# Designing a minibinder for a Quinella dual OB protein

The binder covers a patch of strands, loops and a short helical stretch, where aromatic rings lie among charged side chains. This surface belongs to a dual OB-containing domain-containing protein from unclassified Quinella, and the sequence may represent just one domain.

Target sequence: MKIFKLVILAVSAKHNNFCVAGVDIDSGKWIRPISERAEFEEAVPLEDLKYPDGSHVELLDVVEIKFSDQSADNPIQPENFFYNQKYFWQKVGRVTLQEVIDRRGYDLRDKIFYNNERSIFGADVEKVSTRESLLLLPVENLFIAVEQDKEHKKFFADFEYRGKKYFRFSVGDKAIGKKYETNGAGKYFLKESASVVFSLTNPFSANYQCYKMLAQIF

Starting binder, a helical design of 90 residues: GERGLSELERKRRLSARLRELSDKYLSQLISQLRSRGTSEDDIDEARADFHEAFDKMSMELGKQYEAGEITMEEYLSQLDRKLDEYVRSQ

Structure prediction before any mutation:
Amino acid sequence: MKIFKLVILAVSAKHNNFCVAGVDIDSGKWIRPISERAEFEEAVPLEDLKYPDGSHVELLDVVEIKFSDQSADNPIQPENFFYNQKYFWQKVGRVTLQEVIDRRGYDLRDKIFYNNERSIFGADVEKVSTRESLLLLPVENLFIAVEQDKEHKKFFADFEYRGKKYFRFSVGDKAIGKKYETNGAGKYFLKESASVVFSLTNPFSANYQCYKMLAQIF
Amino acid sequence: GERGLSELERKRRLSARLRELSDKYLSQLISQLRSRGTSEDDIDEARADFHEAFDKMSMELGKQYEAGEITMEEYLSQLDRKLDEYVRSQ
Repeated sequence: MKIFKLVILAVSAKHNNFCVAGVDIDSGKWIRPISERAEFEEAVPLEDLKYPDGSHVELLDVVEIKFSDQSADNPIQPENFFYNQKYFWQKVGRVTLQEVIDRRGYDLRDKIFYNNERSIFGADVEKVSTRESLLLLPVENLFIAVEQDKEHKKFFADFEYRGKKYFRFSVGDKAIGKKYETNGAGKYFLKESASVVFSLTNPFSANYQCYKMLAQIF
Repeated sequence: GERGLSELERKRRLSARLRELSDKYLSQLISQLRSRGTSEDDIDEARADFHEAFDKMSMELGKQYEAGEITMEEYLSQLDRKLDEYVRSQ
């Protein structure tokens, strides 16, 4: 059983559960804790995000997590590790985002997950020798596009990264959904500068594409 | 769980066939936009619009394929027609 102290940098919705990601406070490496219970499909149920005192995990908490010895072996998301569900997650501190950046830096890349598009076909990810599915990146001129899809709203982002414009990336940050839930369809300026956690999804079975998401906007 | 090799091979083949359609029609769209003098910024936005349309079409048809309502070749053939219509309308 391994024990890590993670700074929580993303909590995004996945159906009735959550995708959670953080960086090890010592190494700065990404870890995505996932449930051992198959019904949660590599997500975290809300009850597992409760500390012993009943409060919930929040962004920038430093959380001590006990991991099982079992490997997830996810070829798209190599940062996935099973936490041991016998034990509560323990809050052991908090940090600021600036402290995280000062300690480990951004994950600067020329391309956000292998190409310049909002998605990548699973077959192309399988050709990459060194894989990653989580990046902390600085962006500029961030806009949120609100779209109505029948009974549900969808949220997309337009932004700049390293002088290049990106359009219609999916947004998984729950705070964005709450912020814009009553807004009409349209494009809204959010921030001149932001730090963003990007996540690459597992491939969807219908079209075998992995999508790039803004999982958390700071 | 362990997956059968034929299932993994089918997914890889489907992914490759879908990529071929995406590349074909995206290349056509970009070429016609450049011939009209469209700015590179507007072309970048059109690329994102194309991928969104591709996503919606392929998700809809892909779900029908998974449900056994259409074959893989029907999926790809219908997608080909929808993409052709989309690019021509641009």

All structures here are modeled, and every effect on binding is a prediction, not a measurement. Each candidate is compared with the baseline, the best design so far. Swaps always refer to binder residues.

## K11->G

What is the net effect of K11->G on binding? None is predicted. In helix 1, K11 rests against the target's Y208, which glycine only grazes. That contact appears dispensable, and the starting design remains the baseline.

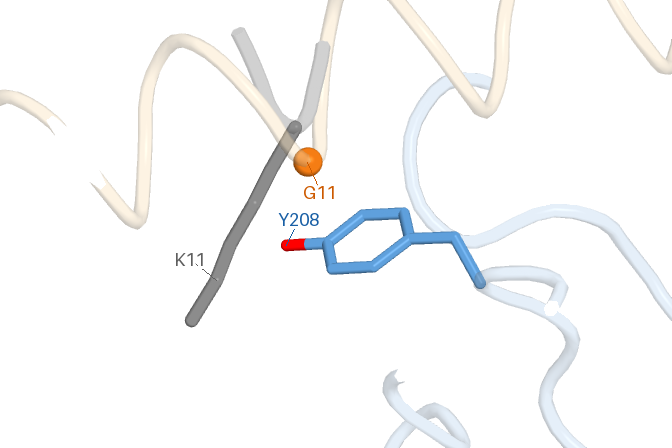
K11->G beside target Y208, with the old side chain gray, the new one orange and target residues blue. Throughout, dashed lines are the polar contacts of just the one model drawn; the description keeps to bonds found in a majority of the models.

## A48->V + D49->N + E52->I

After A48->V + D49->N + E52->I, how well does the binder bind? Probably about as well as before. Along helix 2, valine keeps alanine's packing on target F167. N49 gives up a salt bridge to target R168, while I52 trades its own for packing and removes an acid near target E147. Binder D41 also loses its bridge to target K165. Packing and reduced repulsion may offset the lost charge pairs. The baseline stays.

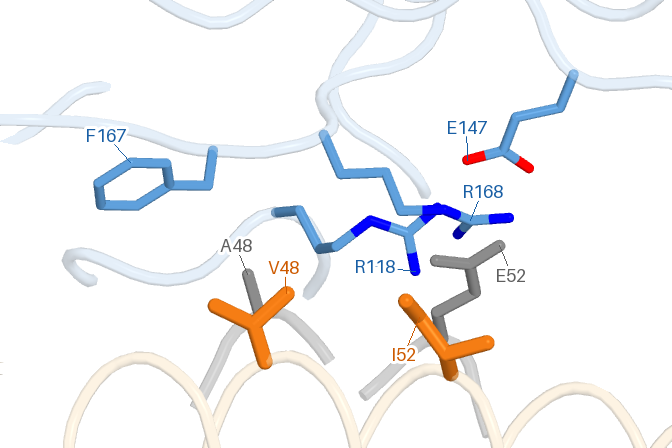
E52->I and A48->V with target R118, E147, F167 and R168.

## D44->E + S58->D + Y75->M

Is D44->E + S58->D + Y75->M worth pursuing for binding? No, it is predicted to bind far worse, and it is dropped. In the baseline, D44 lies against target F167, S58 hydrogen-bonds to target N207, and Y75 in helix 3 bonds to the backbone of target A206. The candidate has no reliable pose, so its contacts are unknown. Burying a charge at 58 or losing the tyrosine hydroxyl could be costly, but no swap can be singled out.

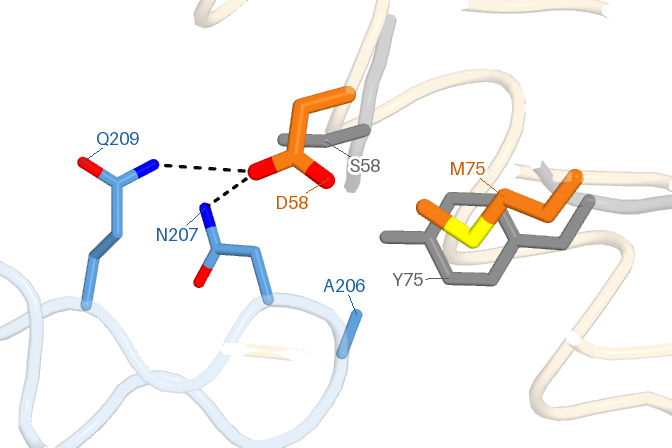
S58->D and Y75->M with target A206, N207 and Q209.

## K11->G + R19->K + E52->D

Is K11->G + R19->K + E52->D a stronger binder than the baseline? Yes, it is predicted to be stronger, and all three swaps carry forward. G11 again only brushes target Y208. K19 keeps arginine's packing on target F121 and salt bridge to target D124, adds packing on D124, and no longer crowds the target's positive K127. The shorter acid at 52 now pairs with target R118 as well as R168. Since K11->G is neutral alone, better charge matching at 19 or 52 is the likely explanation.

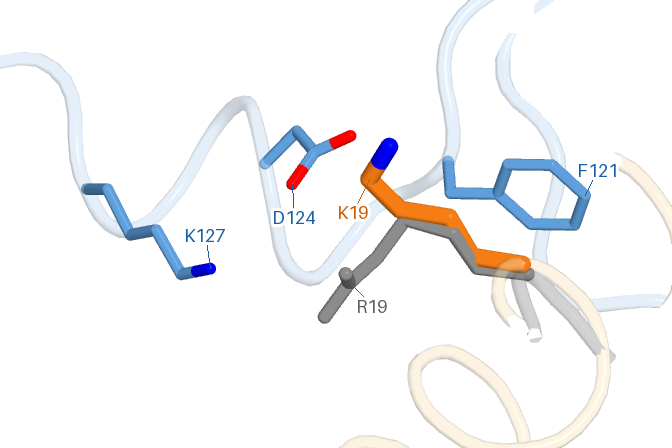
R19->K with target F121, D124 and K127.

## D44->S

Does D44->S disrupt association with the target? No, predicted association is unaffected. Aspartate in helix 2 packs against target F167, whereas serine makes only glancing contact with F167 and K165. An acid probably gains little from an aromatic face, leaving little to lose. The swap is not kept.

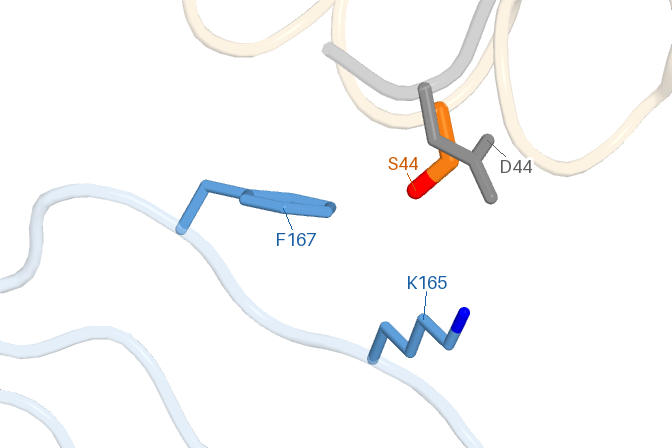
D44->S with target K165 and F167.

## G11->A

What does G11->A do to binding overall? The model shows no net effect. Alanine's methyl group restores packing on target Y208, and alanine generally suits a helix better than glycine. Neither feature yields a clear gain here, so G11 stays.

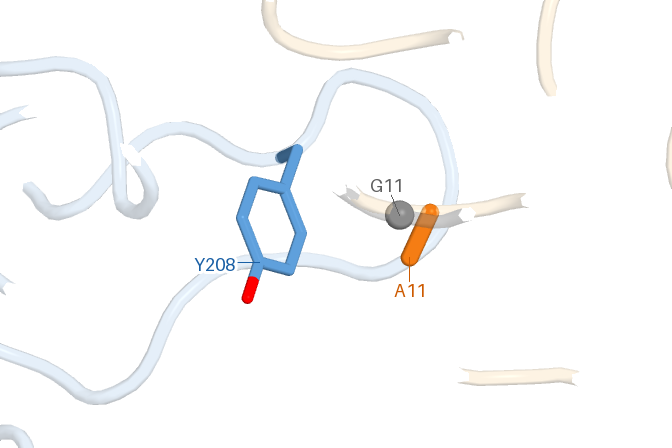
G11->A beside target Y208.

## A48->G

How well does the binder bind after A48->G? Probably less well than before. Alanine sits against target F167, while glycine makes no lasting contact. Losing the methyl group may leave a gap and loosen helix 2. Valine's tolerance in an earlier combination also fits a need for a small nonpolar side chain. A48 is retained.

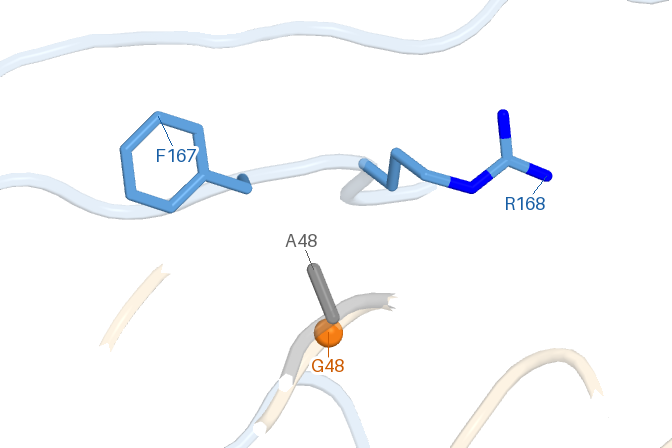
A48->G with target F167 and R168.

## D44->S + E45->K + E66->D

Does D44->S + E45->K + E66->D merit pursuing? No, its predicted binding is worse, and the baseline stands. S44 loosens contact with target F167, and position 45 only skims that ring with either charge. E66 packs on target S205 and A206 and hydrogen-bonds to both, whereas D66 keeps only the bond to S205. D44->S is neutral alone, which points toward the charge reversal, the shorter acid or the combination.

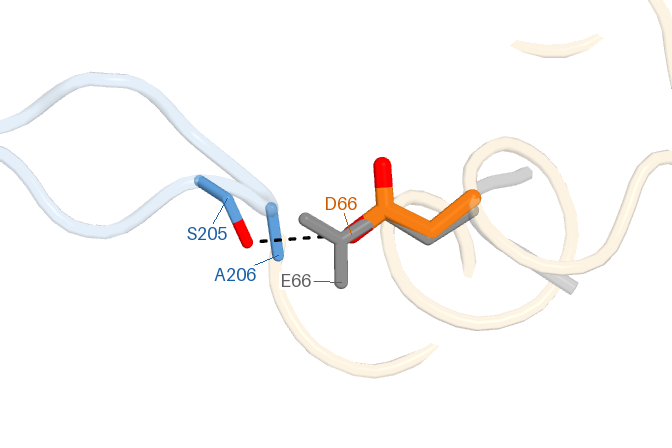
E66->D with target S205 and A206.

## H51->W

Does H51->W make a stronger binder than the baseline? Yes, the prediction is stronger, and this becomes the baseline. Histidine, midway along helix 2, packs on and hydrogen-bonds to target E117. Tryptophan preserves both interactions and extends over target R118 and F121. Its larger ring likely fills spare room while still offering a hydrogen-bond donor.

Nearby, binder R47 gains a bond to the backbone of target N116. Binder F54 now packs on target Q209, while binder D55 loses its bond to that residue.

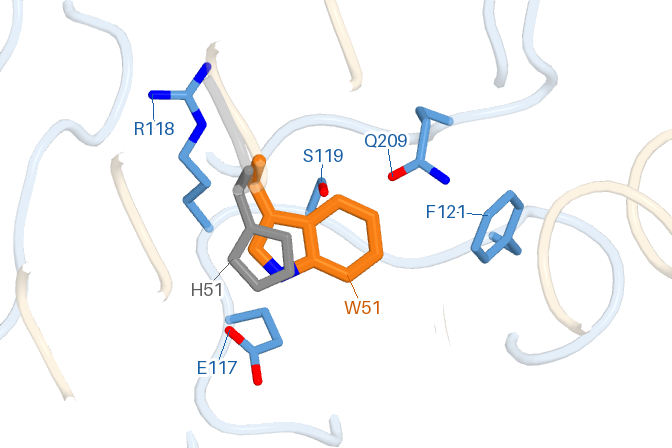
H51->W with target E117, R118, S119, F121 and Q209.

## F54->W

Does F54->W interfere with association? No, it is predicted to be unaffected. Both rings pack on target F121, and tryptophan replaces packing on target Q209 with a hydrogen bond. Binder W51 gains a backbone hydrogen bond with target R118, but binder L14, D41 and R47 lose contacts with target Y208, K165 and N116, respectively. Gains and losses seem to cancel, and F54 stays.

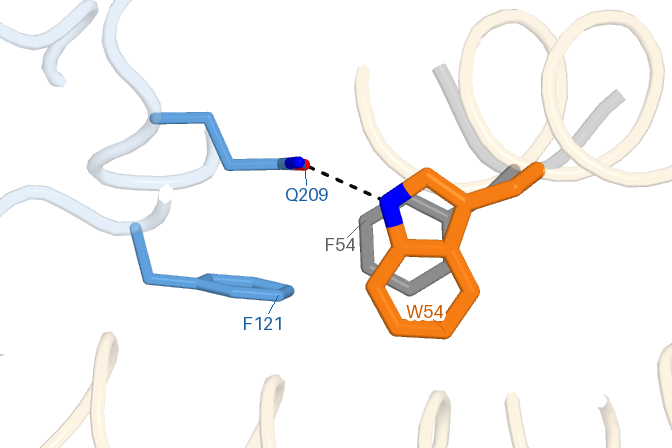
F54->W with target F121 and Q209.

## E66->N

What is the net effect of E66->N? Predicted binding is essentially unchanged. Asparagine keeps the hydrogen bond to target S205 but loses glutamate's packing and its bond to the A206 backbone. D66 loses the same contacts, so their absence alone probably does not explain that earlier candidate's decline. The baseline keeps E66.

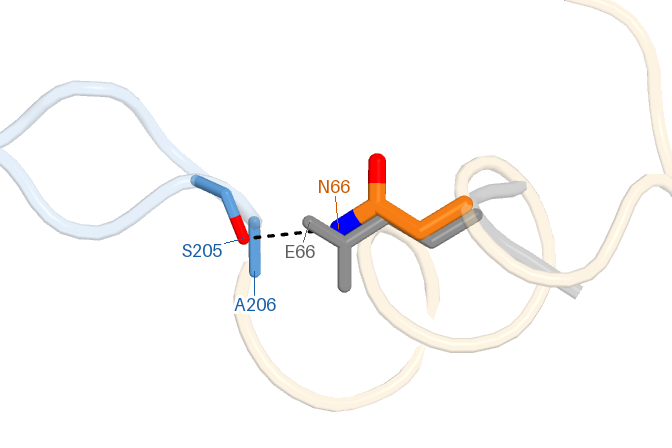
E66->N with target S205 and A206.

## G11->S + L14->Q + K19->M

After G11->S + L14->Q + K19->M, how does the binder fare? It probably binds about as well as before. In helix 1, serine grazes target Y208 just as glycine does, and Q14 adds a hydrogen bond to leucine's packing on that ring. M19 still lies against target F121 and D124 but cannot form lysine's salt bridge. The new bond may compensate, or the bridge may matter little. None of these swaps is kept.

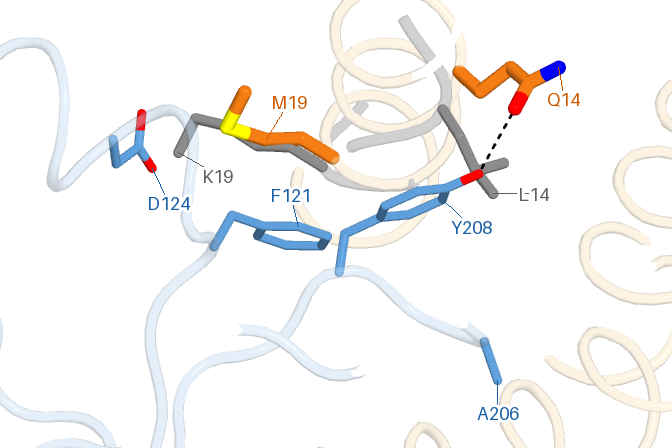
K19->M and L14->Q with target F121, D124, A206 and Y208.

## K19->I + D52->Y + S58->L

Is K19->I + D52->Y + S58->L worth taking further? No, predicted binding is far worse, so the baseline holds. The swaps remove the charges that pair with target D124, R118 and R168, and the hydroxyl that bonds to target N207. With no trustworthy pose, the cause is uncertain. Earlier combinations tolerate uncharged residues at 19 and 52, so bulk or the loss of S58 may matter more than charge alone.

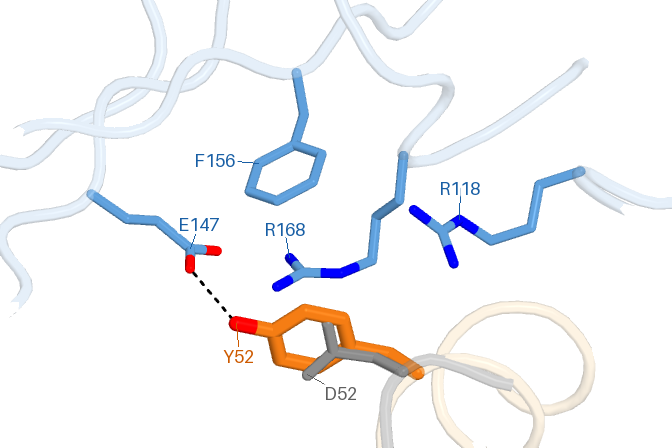
D52->Y with target R118, E147, F156 and R168.

## D41->N

Is D41->N a stronger binder than the baseline? No, the two are predicted to be equivalent. Aspartate, near the start of helix 2, packs and forms a salt bridge with target K165. Neutral asparagine makes only faint contact with K165 and F167. This outlying bridge seems to add little, perhaps because water competes for it. D41 stays.

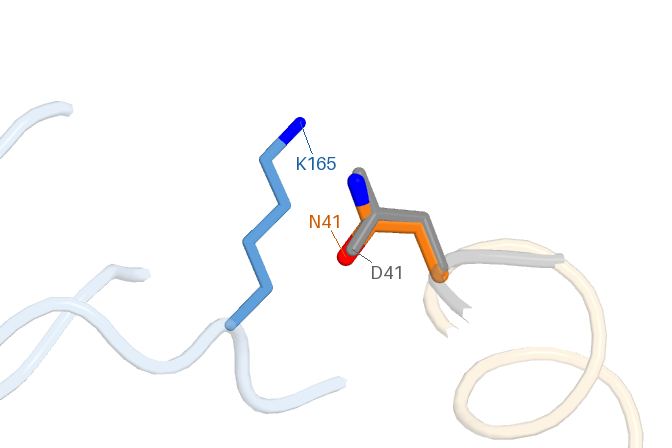
D41->N beside target K165.

## G11->A + D44->L + E66->L

Does G11->A + D44->L + E66->L disrupt association? No, it is predicted to promote it, and all three swaps are adopted. A11 packs on target Y208, and L44 replaces an acid against target F167 with a nonpolar side chain. L66 gives up glutamate's hydrogen bonds but still packs on target S205 and A206. Binder L14, R47 and F54 lose contacts with target Y208, N116 and Q209, respectively.

Leucine favors helices and costs less to bury than an acid, which may explain the gain. G11->A is neutral alone on an earlier baseline, but neither leucine is tested separately.

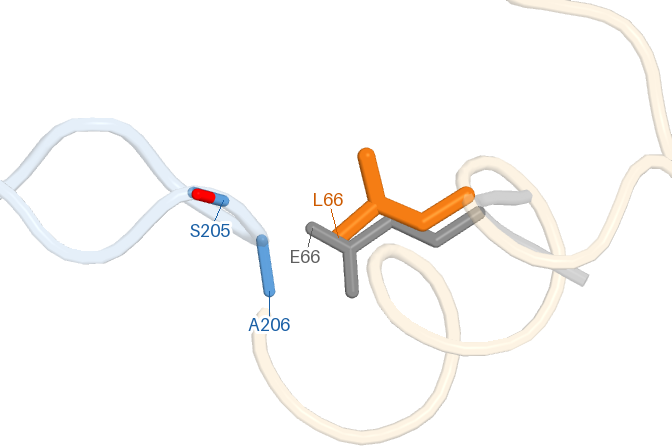
E66->L with target S205 and A206.

## M59->Y + G62->Y + L66->Y

What is the net effect of M59->Y + G62->Y + L66->Y? A large loss in binding is predicted, and the candidate is dropped. M59 nestles against target F204, N207 and Y211, whereas Y59 only brushes target A206. Y62 packs on target S205 and A206, where glycine makes little contact, but Y66 loses its hold on both.

Binder S58 loses its bond to target N207, although binder D55 gains one and W51 reaches target Q209. The three rings probably crowd this loop and shift helix 2.

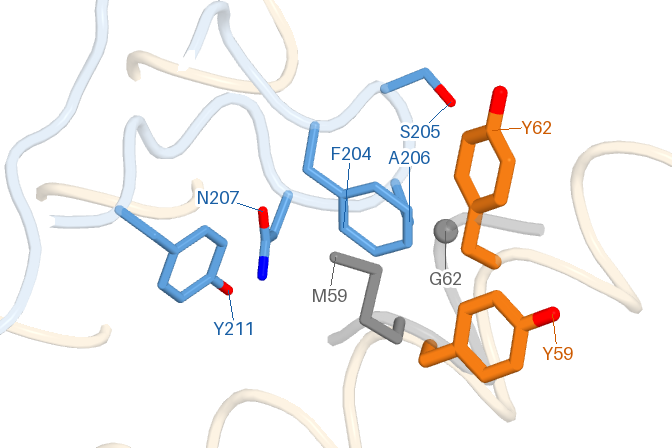
M59->Y and G62->Y with target F204, S205, A206, N207 and Y211.

## The final design and what the target favors

The best design carries K11->A + R19->K + D44->L + H51->W + E52->D + E66->L. It is predicted to bind far better than the start, with a confidently modeled interface.

Final sequence: GERGLSELERARRLSARLKELSDKYLSQLISQLRSRGTSEDDILEARADFWDAFDKMSMELGKQYLAGEITMEEYLSQLDRKLDEYVRSQ

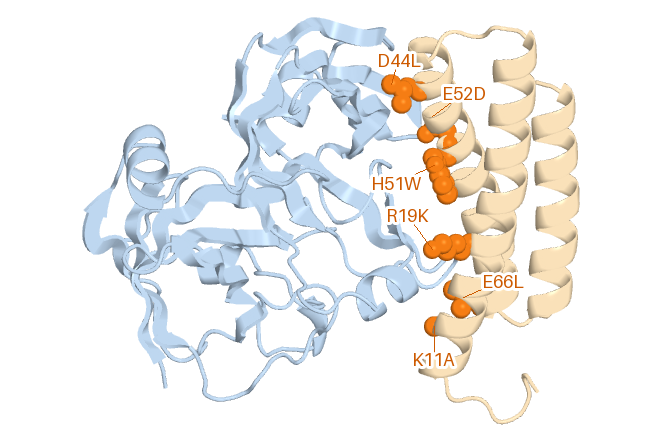
The final complex, with the target pale blue, the binder pale orange and side chains that differ from the start as orange spheres.

The predictions favor an interface carried mainly by binder helix 2. Tryptophan at 51, spanning target E117, R118 and F121, gives the only gain traced to a single swap. Position 48 needs a small nonpolar side chain against target F167, and leucines at 44 and 66 are favored as part of a combination. Binder L18, K19 and F54 surround target F121, while acids at 52 and 55 meet the target's arginines. Binder positions 11 and 41 are forgiving.

Around the target's F204 to Y211 stretch, the predictions favor keeping binder S58, M59 and Y75. Every candidate that changes one of them fares far worse, although always alongside other swaps. They also argue against glycine at 48 and against a cluster of bulky rings at 59, 62 and 66.